# Side-chain swaps in a nanobody against a bacterial pleckstrin homology domain-containing protein

Target sequence: MGLLSGILGNASEAKSDIIEKELKTMLIDGEAVEKAYKLIRDLIIVTNRRLIVVDKQGVTGKKVDYLTVPFSKINRFSKESAGTLDLDQEMKIWVNGKVEPLAFKFKRDANIDDFYRVLSKSIL

Starting nanobody (VHH): QLQLVESGGGLVQAGGSMRLSCAASGTINVYTMGWHRQAPGKQRELVAKILGSDTDYDDSVKGRFTISRDNTKNTVYLQMNSLKVEDTAVYYCAAYRLFLEEPNYWGQGTQVTVSS

Predicted starting complex, target first:
Amino acid sequence: MGLLSGILGNASEAKSDIIEKELKTMLIDGEAVEKAYKLIRDLIIVTNRRLIVVDKQGVTGKKVDYLTVPFSKINRFSKESAGTLDLDQEMKIWVNGKVEPLAFKFKRDANIDDFYRVLSKSIL
Amino acid sequence: QLQLVESGGGLVQAGGSMRLSCAASGTINVYTMGWHRQAPGKQRELVAKILGSDTDYDDSVKGRFTISRDNTKNTVYLQMNSLKVEDTAVYYCAAYRLFLEEPNYWGQGTQVTVSS
Repeated sequence: MGLLSGILGNASEAKSDIIEKELKTMLIDGEAVEKAYKLIRDLIIVTNRRLIVVDKQGVTGKKVDYLTVPFSKINRFSKESAGTLDLDQEMKIWVNGKVEPLAFKFKRDANIDDFYRVLSKSIL
Repeated sequence: QLQLVESGGGLVQAGGSMRLSCAASGTINVYTMGWHRQAPGKQRELVAKILGSDTDYDDSVKGRFTISRDNTKNTVYLQMNSLKVEDTAVYYCAAYRLFLEEPNYWGQGTQVTVSS
């Protein structure tokens, strides 16, 4: 077991503890986690009220940023189709008041289709 | 940190019904919750899990068992109907930590015995 592997593993578990603690304080009455997605660069929490985008990609990975996107503020969203190549797929979400979309990269497995469906259910 | 305490187990006749409860020591609204069981001489196996409104069941219990949760009471339930002798096991409440694939918190278990 290399030092880097151990550090990354421990950091991931420590971040999970921090995120769980923070979510418990952030959720309001009647709010609960409905889905959670671990993406290549981002973590996405879907509640019955909003998206919480958790950015864990700091230089050292020690700080965690929480971006709330209410479902009512999502303008539109898109995903790349699965190609014949084994490439990562991108989901884009446009929020009111911001020209550039939020971009999320998914591994080639089935998570992107599930997230697209969950957004559709939450917004439409 | 999160403590889980099962109740409601006991002896029941085949074809009968029973409801298990799992009381948590804190808020569960951020966790996937589940029920596992371990029959004598067998490995512990997943029975059902729930996150938000999404549920998933082992094929052997589909249509007979229903998992539910009450986040305001920090309680998870397993309604077991049409019980079979094969359902005899120790039933464990479990919580999956966010972004982890396996449960990290376990209850002590409650015995369910189905007699023929």

The starting design bound, as modelled, across a target helix carrying Asp17, Glu20 and Lys24 and a neighbouring strand surface including Ala36, Leu43 and Ile45. The nanobody's CDR1 and CDR3 loops reached both parts, while CDR2 lay along target Val33 to Lys35.

All structures and binding effects described here were computed, not measured. Residues are numbered sequentially along each chain, without an antibody scheme.

## Step 1: L51D/L98R

Binder Leu51 in CDR2 rested on target Val33 and Glu34, and Leu98 in CDR3 on target Glu20. The double swap was predicted to bind far more weakly than the start and was dropped. No reliable pose emerged. Burying either new charge may have been costly.

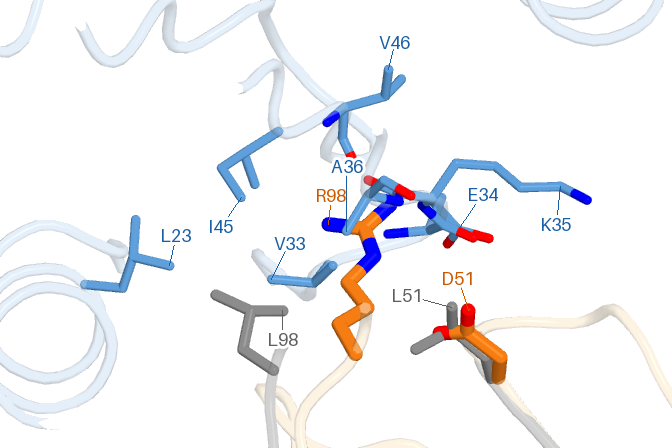
L51D/L98R overlaid on the earlier pose, with old side chains gray, new ones orange and target residues, including Val33, Glu34 and Ile45, blue. Dashes in these pictures mark polar contacts in a single prediction; the text counts only contacts that most of the models share.

## Step 2: F99M

Binder Phe99 in CDR3 covered target Ala36, Tyr37, Lys38, Leu43 and Ile45. Predicted binding hardly changed, so phenylalanine stayed. Methionine met target Ser16, Ile19 and Leu43, suggesting that another large hydrophobic side chain could find comparable packing.

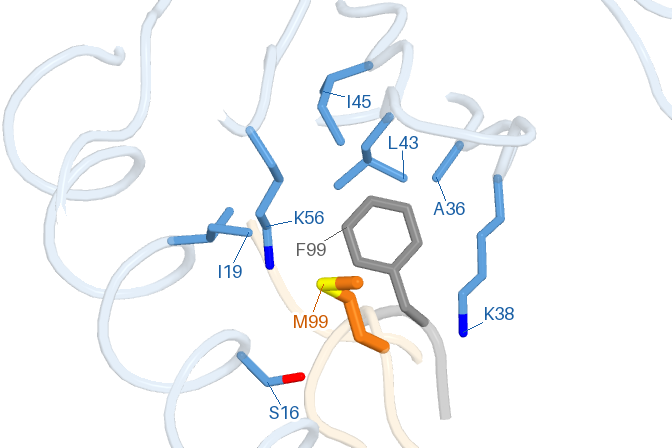
F99M among target Ser16, Ile19, Leu43 and Ile45.

## Step 3: Y31D/Y105D

Binder Tyr31 in CDR1 lay against target Glu20 and hydrogen-bonded to Lys24, while Tyr105 in CDR3 had no steady contact. The pair was predicted to bind far more weakly and was discarded. Its pose was uncertain, but added carboxylates may have been repelled by the acidic helix.

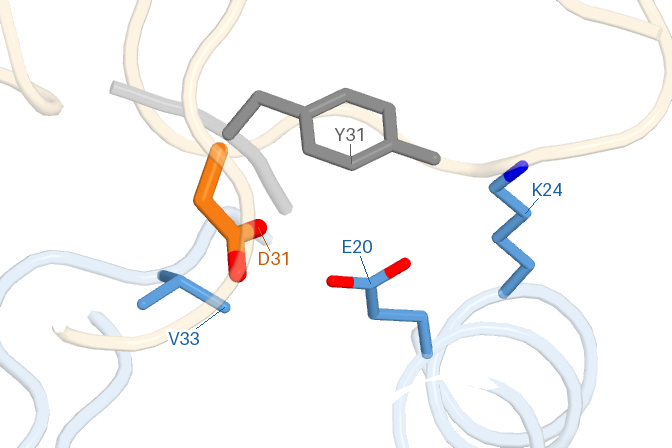
Y31D overlaid on the earlier pose beside target Glu20 and Lys24.

## Step 4: T32V

Binder Thr32 in CDR1 made no lasting target contact. With valine, the nanobody was predicted to bind more tightly and became the best design so far. Val32 packed against target Leu4, and binder Tyr31 gained a hydrogen bond to target Glu20, although some other contacts lapsed. Replacing a hydroxyl with a methyl probably suited the target's leucine-rich N-terminal segment.

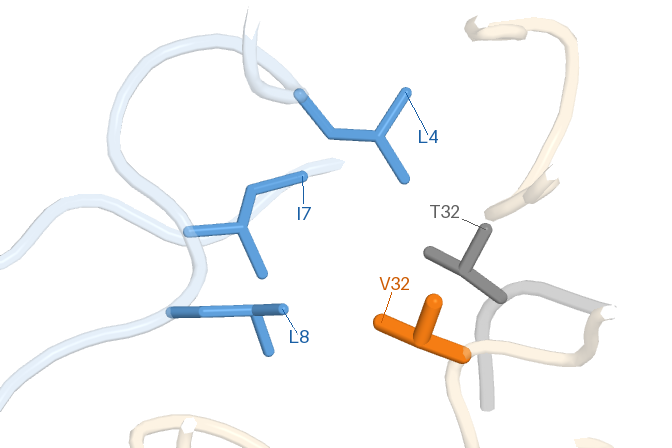
T32V beside target Leu4, Ile7 and Leu8.

## Step 5: D58W/L100Y

Binder Asp58 in CDR2 had no steady partner, and Leu100 in CDR3 touched target Glu13 and Ser16. Predicted binding fell far below the best design so far, and neither swap was kept. Without a dependable pose, crowding by the larger rings remained only a guess.

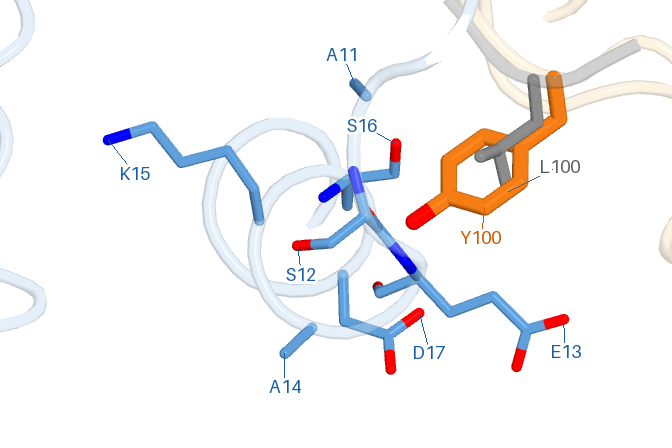
L100Y overlaid on the earlier pose near target Glu13 and Ser16.

## Step 6: D56E/E102G

Binder Asp56 in CDR2 hydrogen-bonded to the backbone of target Leu3 and Leu4, while Glu102 in CDR3 had no stable contact. The pair was predicted to bind more tightly and was carried forward. Glu56 touched target Gly2 and, along with binder Lys49, hydrogen-bonded to target Ser5. Gly102 found no partner, but could have helped by removing charge or relaxing the loop.

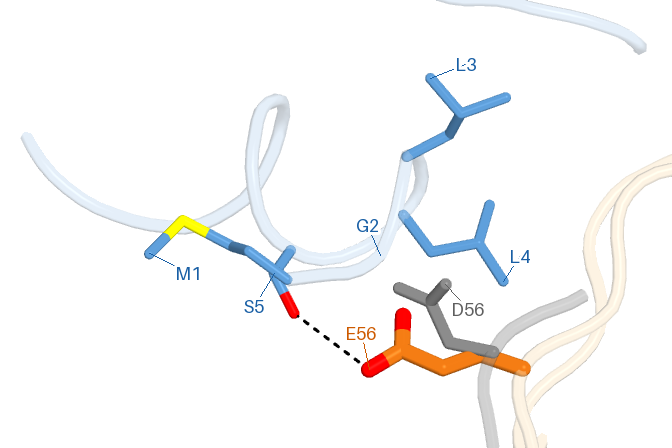
D56E beside target Gly2, Leu3, Leu4 and Ser5.

## Step 7: R97S

Binder Arg97 in CDR3 formed salt bridges with target Asp17 and Glu20. The serine variant was predicted to bind more weakly, so arginine remained. Ser97 only grazed target Ser16 and Glu20, presumably lacking both the reach and the charge for this acidic patch.

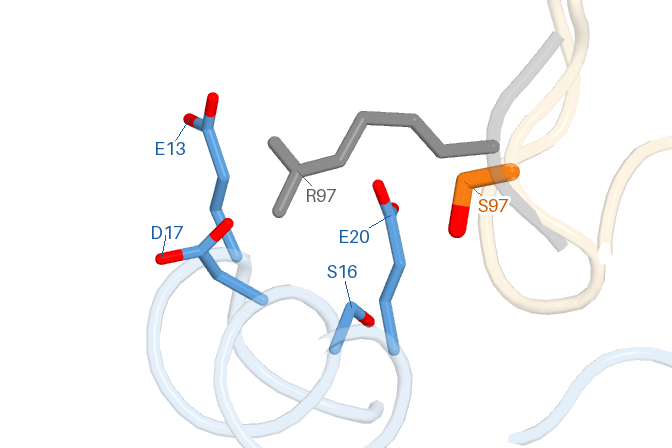
R97S facing target Glu13, Ser16, Asp17 and Glu20.

## Step 8: K49V

Binder Lys49 in CDR2 hydrogen-bonded to target Ser5. Valine weakened predicted binding sharply and was rejected. No trustworthy pose resulted, and that hydrogen bond alone hardly explained the loss, since earlier designs had managed without it.

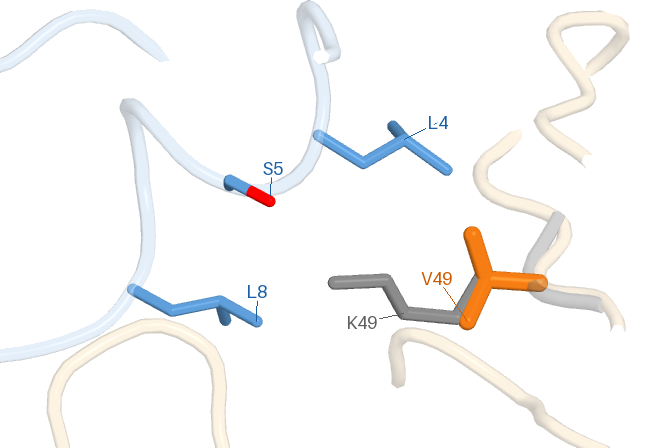
K49V overlaid on the earlier pose near target Leu4, Ser5 and Leu8.

## Step 9: R97N/L98I

Binder Arg97 bridged target Asp17 and Glu20, while its neighbour Leu98 touched target Val33 and hydrogen-bonded through its backbone to Ser16. This variant was predicted to bind more weakly and was set aside. Asn97 hydrogen-bonded to target Glu20, and Ile98 met target Ile7. The lost salt bridges were a likely cause, though Ile98 may have contributed.

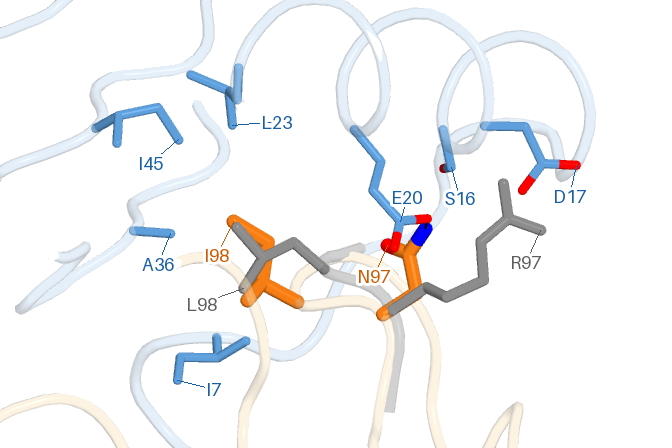
R97N/L98I near target Ile7, Asp17 and Glu20.

## Step 10: L100S

Binder Leu100 lay against target Glu13 and Ser16, with a backbone hydrogen bond to Gly9. Serine gave tighter predicted binding, making this the best design so far. Ser100 hydrogen-bonded to target Glu13, and binder Leu98 gained packing against target Ala36 and Ile45. A small hydroxyl side chain probably fitted these polar surroundings better and let the loop settle.

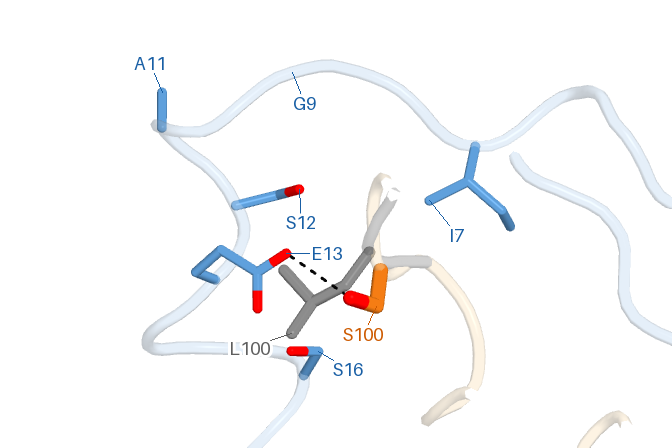
L100S beside target Gly9, Glu13 and Ser16.

## Step 11: R97G

Binder Arg97 now paired with target Glu13 as well as Asp17 and Glu20. With glycine the design was predicted to bind more weakly, and the swap was dropped. Gly97 scarcely reached the helix, and binder Tyr31 and Ser100 lost hydrogen bonds to it. Arginine apparently supplied both charge pairing and support for nearby contacts.

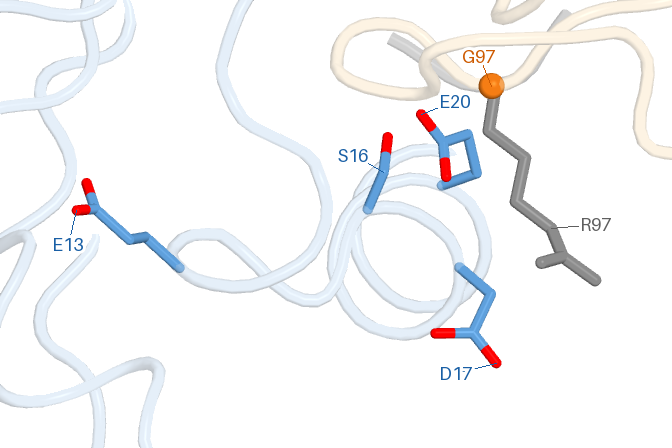
R97G opposite target Glu13, Asp17 and Glu20.

## Step 12: Y31F/F99I

Binder Tyr31 hydrogen-bonded to target Glu20 and Lys24, and binder Phe99 sat among target Ile19, Ala36, Lys38, Leu43 and Ile45. Predicted binding weakened, so both originals stayed. In a shifted pose, Phe31 kept its packing without the hydrogen bonds, and Ile99 moved toward target Leu8, Ser12 and Ser16. Either the missing hydroxyl or the reduced strand coverage could have been responsible.

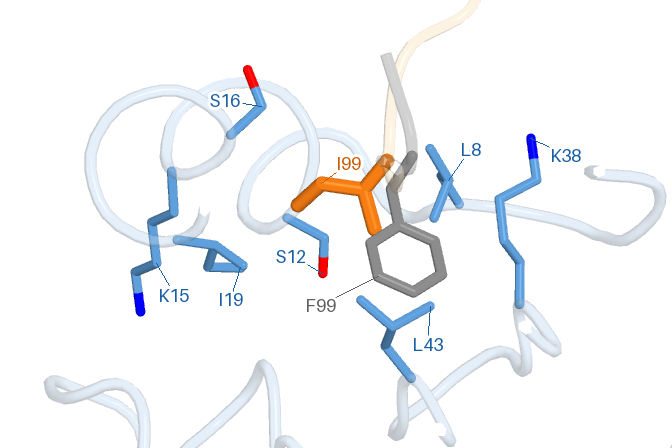
F99I among target Leu8, Ser16, Ile19 and Leu43.

## Step 13: F99N/S100T

Binder Phe99 occupied that same largely hydrophobic patch, and Ser100 hydrogen-bonded to target Glu13. The variant was predicted to bind more weakly and was not kept. Asn99 and Thr100 made backbone hydrogen bonds to target Ile7 and Gly9, respectively. These probably could not replace the ring's packing and the serine's bond.

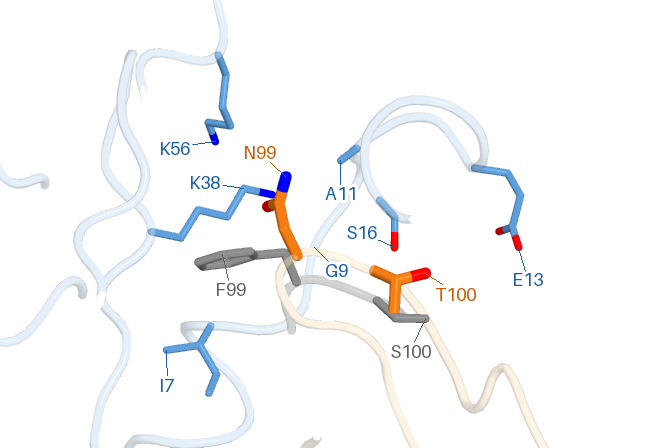
F99N/S100T near target Ile7, Gly9 and Glu13.

## Step 14: E101P

Binder Glu101 in CDR3 rested against target Gly9. Proline left predicted binding about level and was not adopted. It only brushed target Gly9 and Ala11, suggesting that the glutamate contributed little.

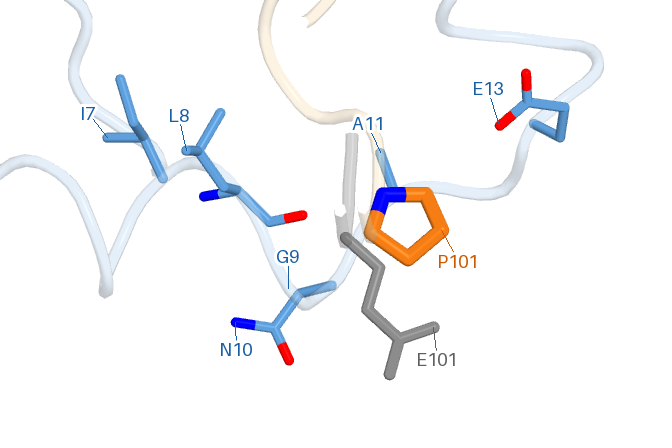
E101P beside target Gly9 and Ala11.

## Step 15: E56D

Binder Glu56 touched target Gly2 and hydrogen-bonded to Ser5. The reversion was predicted to bind about as tightly, and glutamate stayed. Asp56 regained its bonds to the backbone of target Leu3 and Leu4, so either acid seemed adequate. This hinted that E102G mattered in step 6, although it was never tested alone.

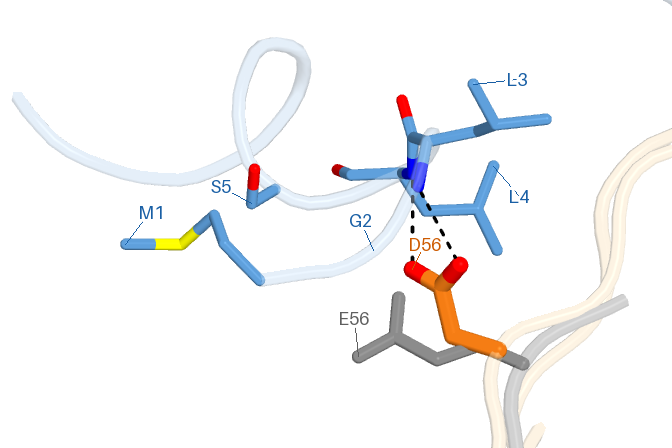
E56D beside target Gly2, Leu3, Leu4 and Ser5.

## Step 16: L51K

Binder Leu51 nestled among target Leu4, Val33, Glu34 and Lys35. The lysine variant was predicted to bind more weakly and was discarded. Lys51 formed a salt bridge with target Glu34, but the pose shifted and binder Tyr31 lost hold of target Lys24. The new charge pair apparently did not repay the broader packing it displaced.

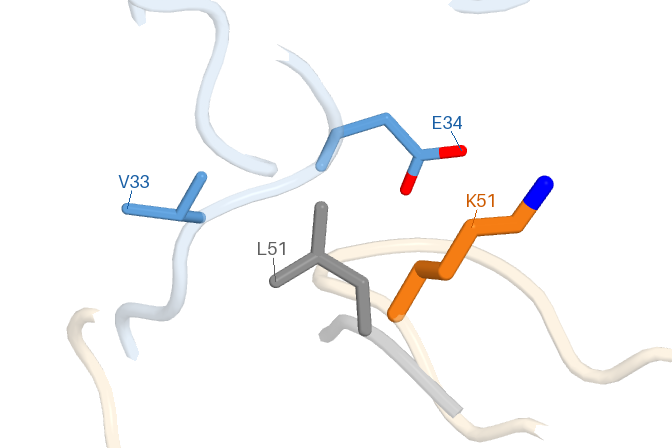
L51K near target Val33 and Glu34, with the old binder overlaid on the new pose.

## Step 17: Y31L

Binder Tyr31 both packed against and hydrogen-bonded to target Glu20 and Lys24. With leucine, the nanobody was predicted to bind far more weakly, so tyrosine was retained. Leu31 touched only target Val33. Holding the helix probably required the ring's reach, with the hydroxyl adding polar contacts.

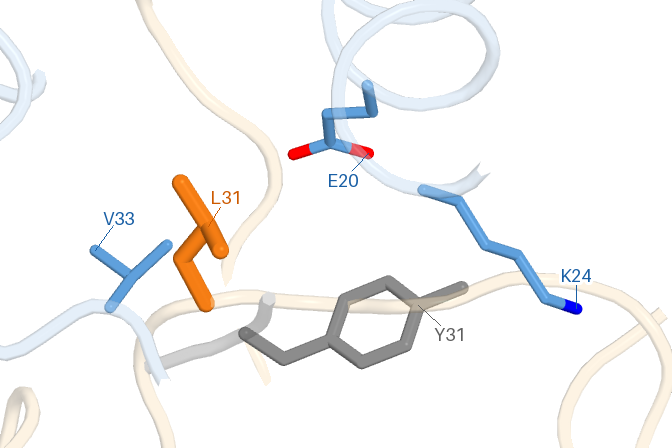
Y31L near target Glu20, Lys24 and Val33.

## Step 18: E56Y/F99S

Binder Glu56 contacted target Gly2 and Ser5, while binder Phe99 spanned target Ile19 and the strands. Predicted binding was weaker, and the best design so far stood. Tyr56 made no steady contact, and Ser99 merely skimmed target Ser16, Ile19 and Leu43. Either loss could have explained the decline.

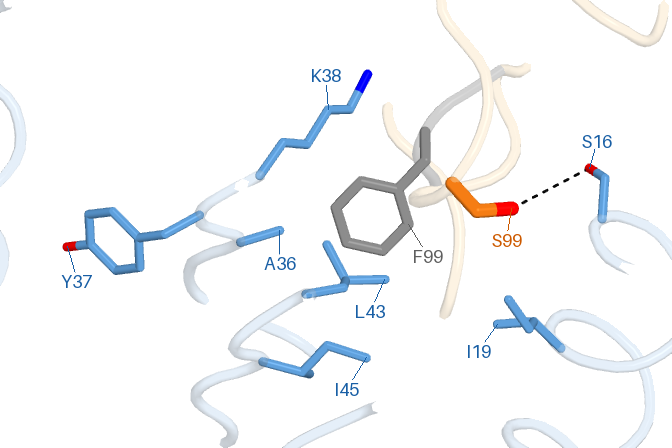
F99S among target Ser16, Ile19, Leu43 and Ile45.

## The final design: T32V/D56E/L100S/E102G

The best design overall came from step 10. It had a confidently modelled interface and was predicted to bind far more tightly than the start.

Final sequence: QLQLVESGGGLVQAGGSMRLSCAASGTINVYVMGWHRQAPGKQRELVAKILGSDTEYDDSVKGRFTISRDNTKNTVYLQMNSLKVEDTAVYYCAAYRLFSEGPNYWGQGTQVTVSS

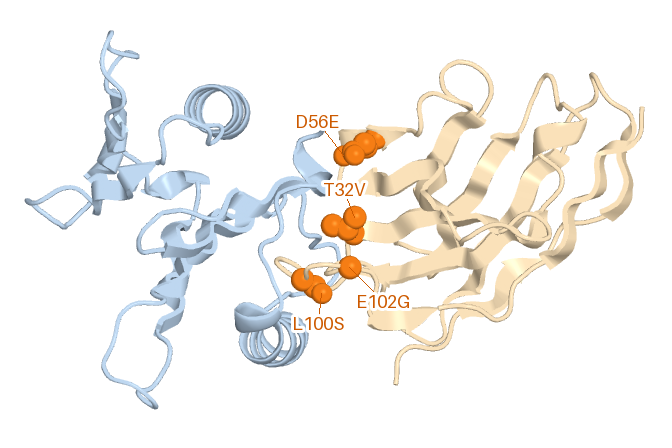
The final complex, with the target pale blue, the binder pale orange and side chains differing from the start as orange spheres.

## What this target wants from a binder

On the helix, the predictions favored a long cationic side chain, binder Arg97, against target Glu13, Asp17 and Glu20. They also favored binder Tyr31 across target Glu20 and Lys24, and a small polar Ser100 beside target Glu13.

On the strands, they favored hydrophobic packing from binder Leu51, Leu98 and Phe99, with methionine a comparable option at 99. Near the target's N-terminus, they favored binder Lys49, either acid at 56, and Val32, although that valine had no steady contact in the final model.

The clearest swaps to avoid were those that weakened predicted binding on their own: shortening Arg97, or placing leucine at binder position 31, valine at 49 or lysine at 51. Small polar residues at 99 also looked unfavorable, though they were only tried alongside other swaps.